Engineer: The target is a bacterial HPF/RaiA family ribosome-associated protein: MQLQINTDSSLKVHDSESEQLRRIIDGALGRFEDRITRVELYLSDENALRGGQDDKRCLLEARLEGHDPIAASHLGATVILAVEGAADKMARAIESDIGRRRDLERKPRESR

The starting binder is a nanobody: EVQLVESGGGLVQAGGSLRLSCVASGILSKDGLHAWYRQPPGNERDWVATIIGDTTFYADSVKGRFTVSRDNAKNTLYLQMNSLEPEDTATYYCWDEGNRIWGQGTLVTVSS

The two are predicted to dock like this:
Amino acid sequence: MQLQINTDSSLKVHDSESEQLRRIIDGALGRFEDRITRVELYLSDENALRGGQDDKRCLLEARLEGHDPIAASHLGATVILAVEGAADKMARAIESDIGRRRDLERKPRESR
Amino acid sequence: EVQLVESGGGLVQAGGSLRLSCVASGILSKDGLHAWYRQPPGNERDWVATIIGDTTFYADSVKGRFTVSRDNAKNTLYLQMNSLEPEDTATYYCWDEGNRIWGQGTLVTVSS
């Protein structure tokens, strides 16, 4: 599973923070690594000019082998919280997609 | 139920521009995640650009050339594509996270 971390000019992510983000993604999505070929992680500060709570945005985009790509996003008060929220949402989305496909394979087709 | 319909594709010479539209049959959340993807002939569907609220994200391959925008009054997502290159040839799809639906796609062919 390939992970690319992207930030806009308003956010700085140091090397130690990058390692922590990689651990979060691996923890949430690692069980799907045979299906995930690439994950793009994007960070932005949506209230950089005005200030406020829950102003860090994480966007995750995952390419899945043999499936449509999945995206998820989360606003959090910190970069870590935003990434954790997005990763949790993505994990749930992937699990739901896997479960739906498994159900279709086990059930008779409606037509034909 | 929400449906997405892309339009604006066609044949264009390298260096040219196109503007794609994606019209929704229902109201899209202004804070929701909406995205453009593309599928080159014989390849998997790749992420192009995402808009969440007022925040935009772009794949490195299109950054500076493509612009995603949304007109909430018209329930329409746009992709402005400038400086088109033959490798931009693909079927372009819009996607709505809230309803987890894809459009039907619109073909863009860039000739040299």
């Amino acid at each position: 599973m390939q992970l690319q971390i992207n930030t806009d000019s308003s956010l700085k992510v140091h090397d130690s923070e990058s390692e922590q983000l990689r651990r979060i993604i691996d923890g949430a999505l690692g069980r799907f690594e045979d299906r995930i070929t690439r994950v793009e992680l994007y960070l932005s500060d949506e209230n950089a000019l005005r200030g406020g709570q829950d102003d860090k945005r994480c966007l995750l985009e995952a390419r899945l082998e043999g499936h449509d790509p999945i995206a998820a996003s989360h606003l959090g008060a910190t970069v870590i919280l935003a990434v954790e929220g997005a990763a949790d949402k993505m994990a749930r989305a992937i699990e739901s997609d896997i479960g739906r496909r498994r159900d279709l394979e086990r059930k008779p087709r409606e037509s034909r | 139920e929400v449906q997405l319909v892309e339009s604006g594709g066609g044949l264009v010479q390298a260096g040219g521009s196109l503007r794609l539209s994606c019209v929704a049959s229902g109201i899209l959340s202004k804070d929701g995640l909406h995205a453009w993807y593309r599928q080159p002939p014989g390849n998997e569907r790749d992420w192009v650009a995402t808009i969440i609220g007022d925040t935009t994200f772009y794949a490195d391959s299109v950054k500076g050339r493509f612009t995603v925008s949304r007109d909430n009054a018209k329930n329409t997502l746009y992709l402005q594509m400038n400086s088109l290159e033959p490798e931009d040839t693909a079927t372009y799809y819009c996607w709505d996270e809230g309803n987890r639906i894809w459009g039907q796609g619109t073909l863009v062919t860039v000739s040299s």

How does it sit?

Analyst: All structures and outcomes here are predicted rather than measured. Numbering runs sequentially along each chain, without an antibody scheme.

The nanobody lies across the target's strands. Its Leu33 in CDR1 and Thr50, Ile52 and Phe57 in CDR2 gather around target Leu59, while its Thr55 hydrogen-bonds to target Glu46. In CDR3, Trp95 rests on target Ala71. The framework also takes part: Trp47 meets target Tyr42 and Glu61, Asp46 pairs with target Arg63, and Tyr37 and Trp102 lie against target Pro69.

Engineer: Does T50L with F57Q strengthen the binder's hold?

Analyst: No, predicted binding gets weaker, so the starting design stays. Binder Thr50 and Phe57 both touch target Leu59, with the ring also reaching Tyr42 and Ser44. The mutant has no reliable pose. Polar glutamine may cover that patch poorly, but either mutation could be responsible.

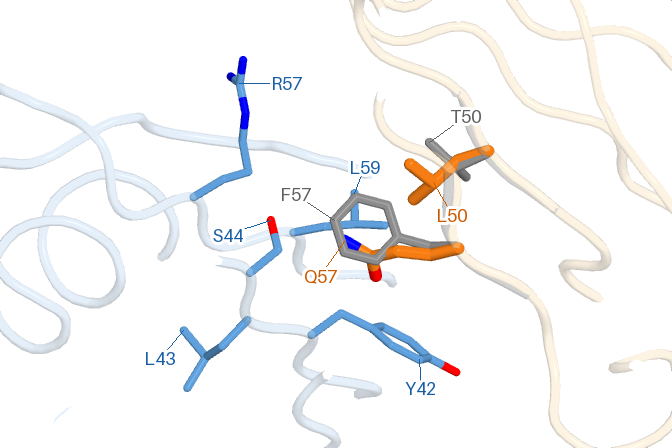
T50L and F57Q overlaid on the earlier pose near target Tyr42 and Leu59, with old side chains gray, new ones orange and target residues blue. Here and below, any dashes link polar atoms that lie close in one sampled model; the text goes by what most predictions agree on, which may be fewer bonds.

Engineer: How do G53E and W95F affect recognition of the target?

Analyst: Predicted recognition improves, and both carry forward. Binder Gly53 has no steady contact, whereas Glu53 forms a salt bridge with target Arg57, which also gains a hydrogen bond from binder Thr55. Phe95 gives up the tryptophan's contact with target Ala71 and only grazes Pro69. The charge pairing is a plausible cause, though the mutations aren't separated.

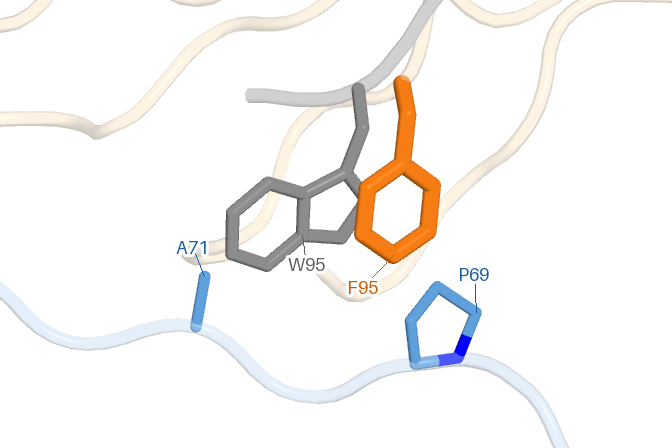
W95F beside target Pro69 and Ala71.

Engineer: Is the E53T mutant a stronger binder?

Analyst: No, it is predicted to be weaker, so Glu53 stays. Short, neutral threonine cannot reproduce the salt bridge to target Arg57. The mutant's placement is uncertain, but this single mutation suggests that glutamate's charge or reach matters.

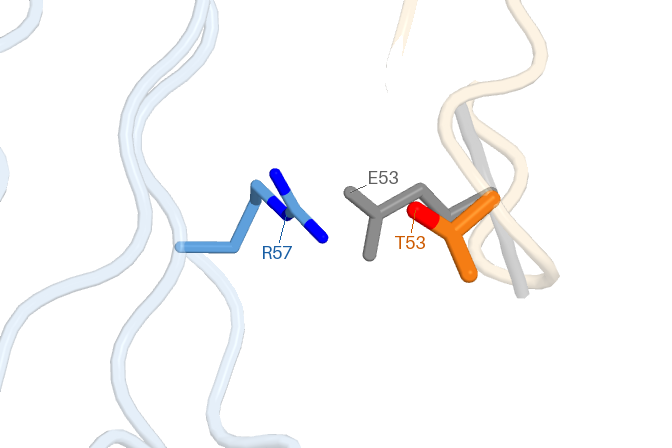
E53T beside target Arg57.

Engineer: How does T55I fare against the best design so far?

Analyst: It fares far worse in the predictions and is dropped. Binder Thr55 nestles against target Glu46 and Arg57, hydrogen-bonding to both. Isoleucine adds bulk and has no hydroxyl, which probably suits this charged spot badly, although there is no dependable pose to check.

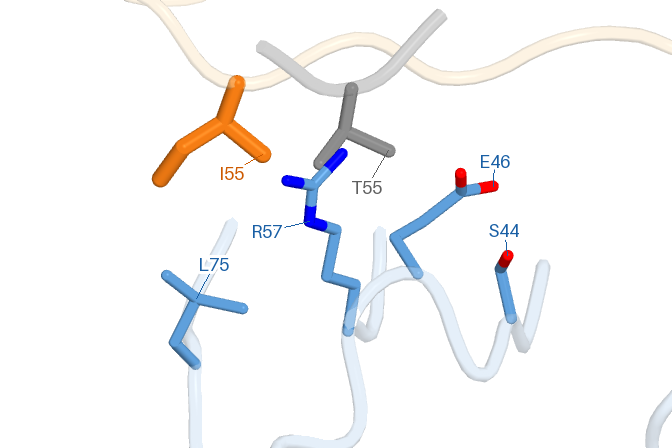
T55I near target Glu46 and Arg57.

Engineer: Is it fair to say that L33M with R100H outperforms the best design so far?

Analyst: No, it is predicted to underperform by a wide margin. Binder Leu33 contacts target Leu59, Ala71 and Ala72. Binder Arg100 lies along target Ile70 and hydrogen-bonds to the Pro69 backbone, but sits near the target's own Arg100. Histidine might ease that repulsion, yet the pair yields no settled pose, and neither mutation is kept.

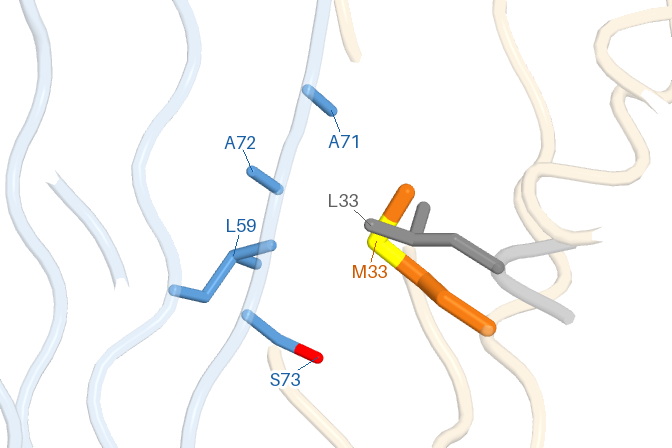
L33M near target Leu59, Ala71 and Ala72.

Engineer: What is the expected outcome of L33I with F57Y?

Analyst: Probably diminished binding, so both are dropped. Binder Tyr57 keeps the ring's contacts with target Tyr42, Arg57 and Leu59 and hydrogen-bonds to Ser44. Binder Ile33, however, retains target Ala72 while losing Leu59 and Ala71. Isoleucine branches closer to the backbone than leucine, and the lost packing may outweigh the new bond.

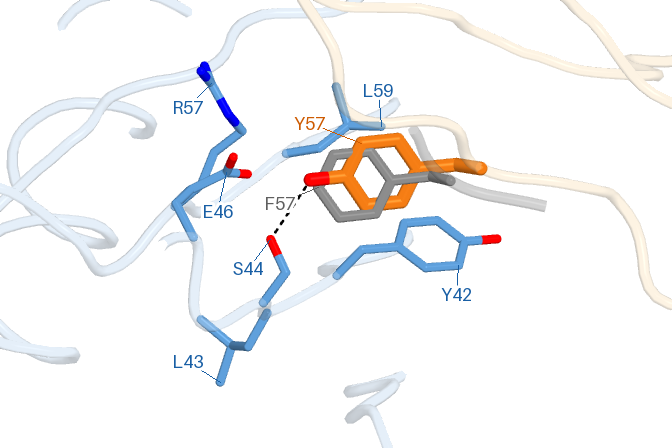
F57Y near target Tyr42, Ser44, Arg57 and Leu59.

Engineer: Do I52V and D54S tighten the hold on the target?

Analyst: Yes, they strengthen predicted binding, giving a new best design so far. The smaller Val52 still meets target Arg57 and Ser73 but no longer reaches Leu59. Binder residue 54 only brushes target Arg50, whether aspartate or serine. These contacts don't explain the gain.

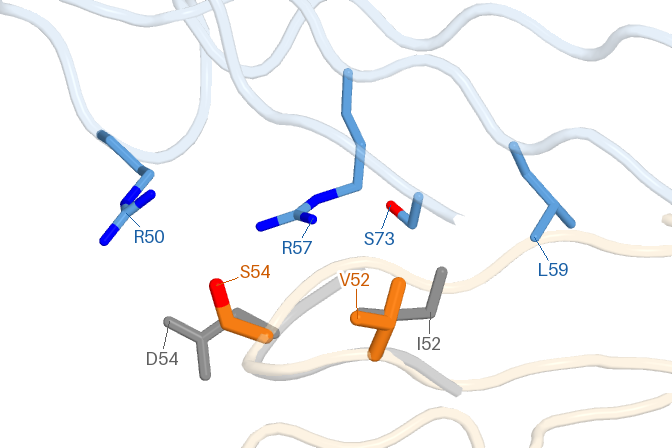
I52V and D54S near target Arg50, Arg57, Leu59 and Ser73.

Engineer: What do T50V and R100S do to recognition?

Analyst: Predicted recognition suffers, and neither is kept. Binder Val50 touches target Leu59 as threonine does. Binder Ser100, though, loses arginine's contact with target Ile70 and its hydrogen bonds to the Asp68 and Pro69 backbone, presumably for lack of reach. Other contacts shift too: binder Glu44 gains salt bridges to target Arg38 and Arg63, while losses include binder Thr55's bond to target Arg57. New salt bridges need not mean a better interface.

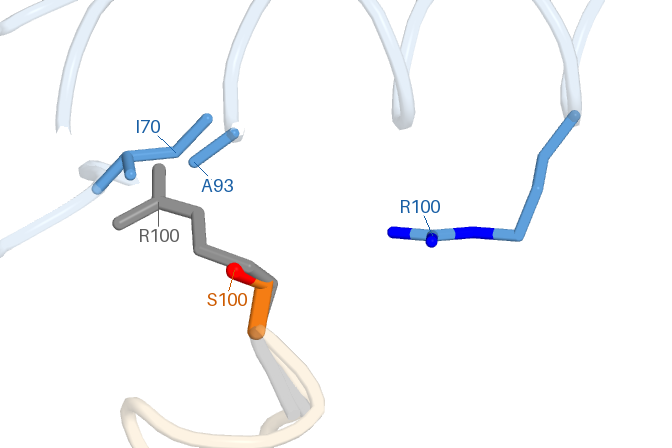
R100S near target Ile70, Ala93 and Arg100, with the old binder overlaid on the new pose.

Engineer: Is the mutant with V52Q and R100Y stronger?

Analyst: No, it is predicted to be far weaker and is set aside. Binder Val52 fits against target Arg57 and Ser73, and binder Arg100 bonds to the target's loop backbone. A longer polar group and a rigid ring could disturb these sites, but the mutant cannot be placed reliably.

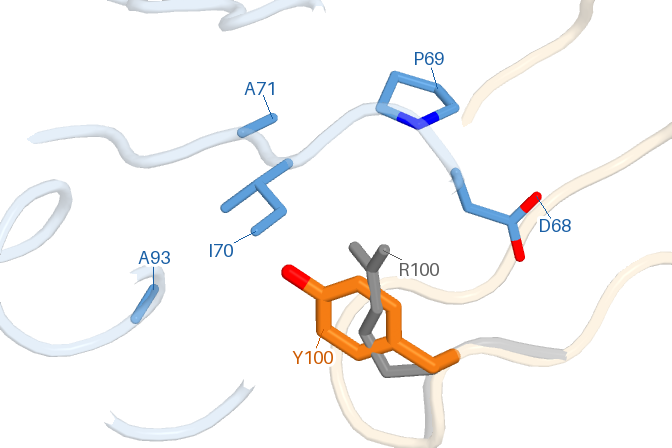
R100Y overlaid on the earlier pose near target Asp68, Pro69 and Ile70.

Engineer: How does V52D with T55E compare with the best design so far?

Analyst: It fares far worse in the predictions, so Val52 and Thr55 stay. Both touch target Arg57, which might seem to invite acids, but Thr55 also bonds to target Glu46. With binder Glu53 nearby, more negative charge may cause repulsion. No clear pose emerges to confirm this.

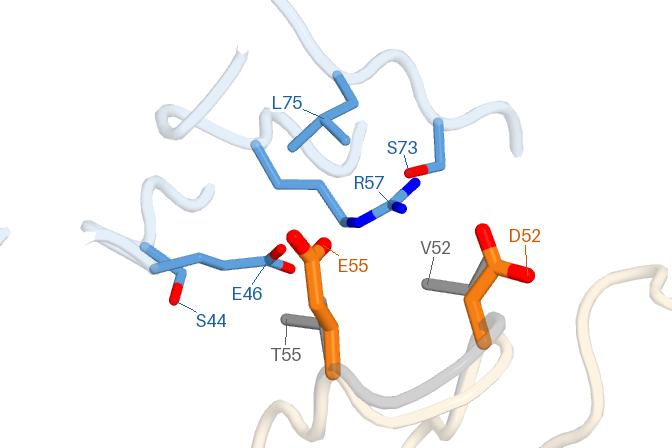
V52D and T55E overlaid on the earlier pose near target Glu46, Arg57 and Ser73.

Engineer: Would V52F with F57Y outperform the best design so far?

Analyst: No, it is predicted to fall far short, and both are dropped. Binder Val52 and Phe57 each contact target Arg57, so enlarging both may crowd it, though the mutant's pose is unresolved. Tyr57 has now appeared in two losing pairs, neither of which isolates it.

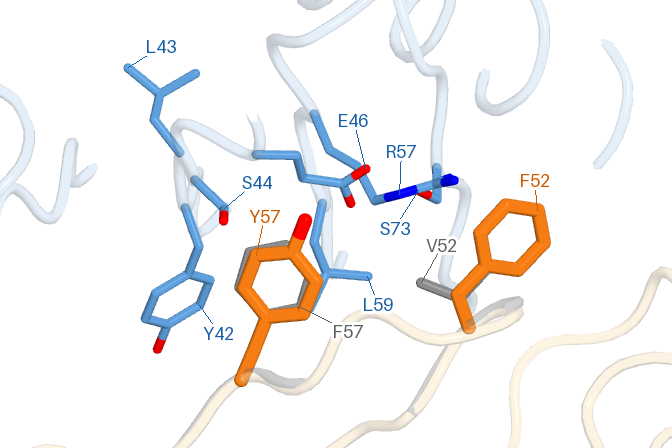
V52F and F57Y overlaid on the earlier pose near target Tyr42, Arg57, Leu59 and Ser73.

Engineer: What should we expect from T50Y with F57E?

Analyst: Greatly diminished binding is expected, so neither carries forward. Binder Thr50 and Phe57 cover target Leu59. This mutant puts a bulky ring and a charge by that nonpolar side chain, probably a mismatch in shape and chemistry, and no trustworthy pose results.

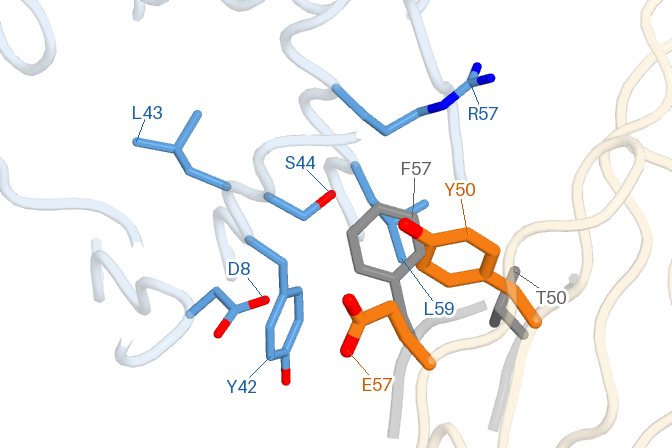
T50Y and F57E near target Tyr42, Ser44 and Leu59.

Engineer: Does L33Y with T50L strengthen binding?

Analyst: No, predicted binding gets much weaker, and the pair is dropped. The binder sits differently: Tyr33 meets target Ile70 and Leu50 meets target Ala71, whereas both original residues touch Leu59. The larger side chains may not fit the earlier arrangement.

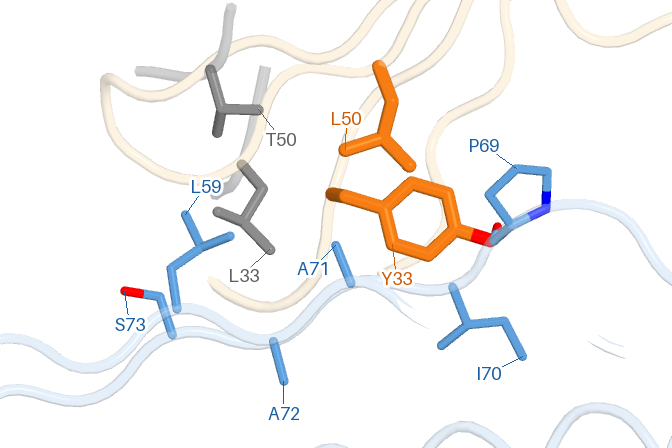
L33Y and T50L near target Leu59, Ile70 and Ala71.

Engineer: How does E97N affect recognition?

Analyst: Predicted recognition improves, making this the best design so far. Binder Asn97 keeps glutamate's packing and backbone hydrogen bond at target Ala71, but leaves Ile70. Binder Arg100 trades its bond to target Pro69 for a salt bridge with target Asp97, and binder Leu33 gains target Ser73. A backbone hydrogen bond needs no charge, and removing the acid may free the arginine to pair with the target.

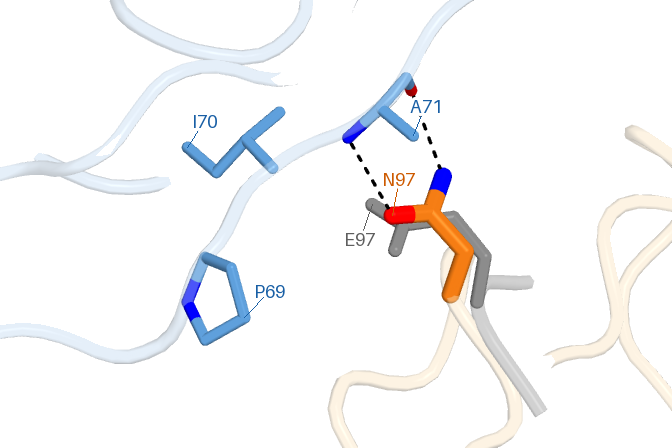
E97N near target Pro69, Ile70 and Ala71.

Engineer: Is the mutant with T55A and R100Y a stronger binder?

Analyst: No, it is computed to be far weaker and isn't kept. Binder Ala55 still touches target Glu46 but loses threonine's hydrogen bonds to Glu46 and Arg57. Binder Tyr100 merely skims the surface, without arginine's salt bridge to target Asp97. Both polar losses plausibly contribute.

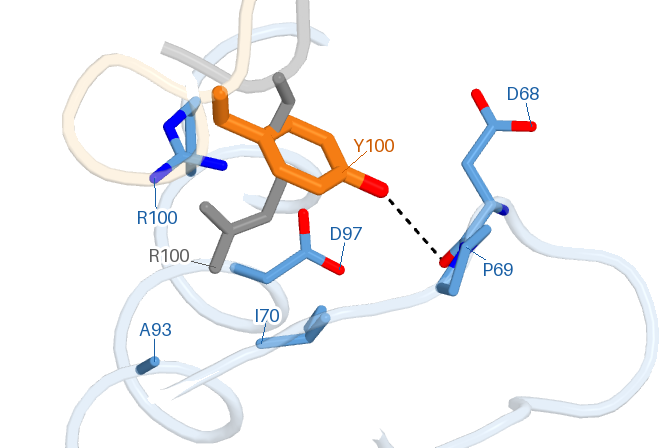
R100Y near target Pro69, Ile70 and Asp97.

Engineer: How does V52W fare against the best design so far?

Analyst: Far worse, by prediction, so Val52 stays. Binder Trp52 keeps valine's contacts with target Arg57 and Ser73, adds His74 and Leu75, and hydrogen-bonds to Ser73, while binder Trp102 loses its packing against target Asp68. The contacts hardly explain so large a drop, though the bulky ring may strain the fit.

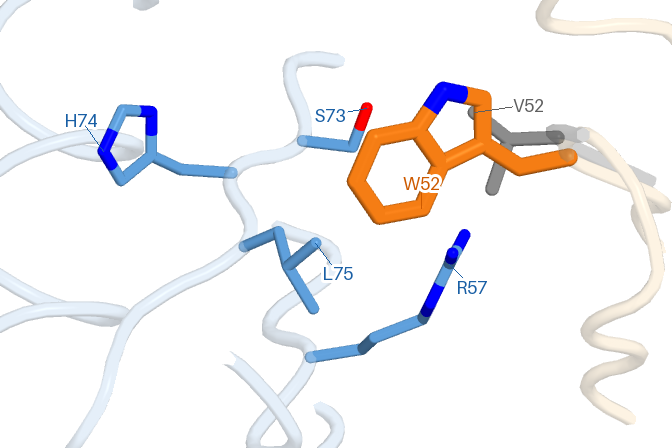
V52W near target Arg57, Ser73, His74 and Leu75.

Engineer: Which design is best overall?

Analyst: The one carrying I52V, G53E, D54S, W95F and E97N. It is predicted to bind far better than the start, with moderate confidence in its interface: EVQLVESGGGLVQAGGSLRLSCVASGILSKDGLHAWYRQPPGNERDWVATIVESTTFYADSVKGRFTVSRDNAKNTLYLQMNSLEPEDTATYYCFDNGNRIWGQGTLVTVSS

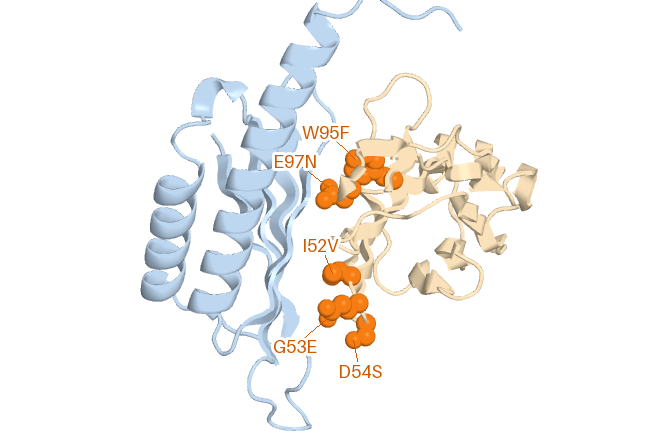
The final complex, with the target pale blue, the binder pale orange and side chains that differ from the start as orange spheres.

Engineer: What does this target want from a binder?

Analyst: The predictions favor compact side chains over the target's strands, namely binder Leu33, Thr50 and Val52, with Phe57's ring covering target Tyr42 and Leu59. Around that patch they favor matched polar groups: an acid at binder position 53 for target Arg57, a small hydroxyl-bearing residue at 55 for target Glu46 and Arg57, a neutral amide at 97 for the target's Ala71 backbone, and arginine at 100 for target Ile70 and Asp97. The binder's aromatic Tyr37, Phe95 and Trp102 surround target Pro69, though their individual contributions are untested.

The predictions disfavor removing the binder's acid at 53, replacing Thr55 with a nonpolar residue, or putting tryptophan at 52. Paired mutations also suggest avoiding extra bulk at 33 and 50, polar replacements for Phe57, further acids at 52 and 55, and the loss of binder Arg100.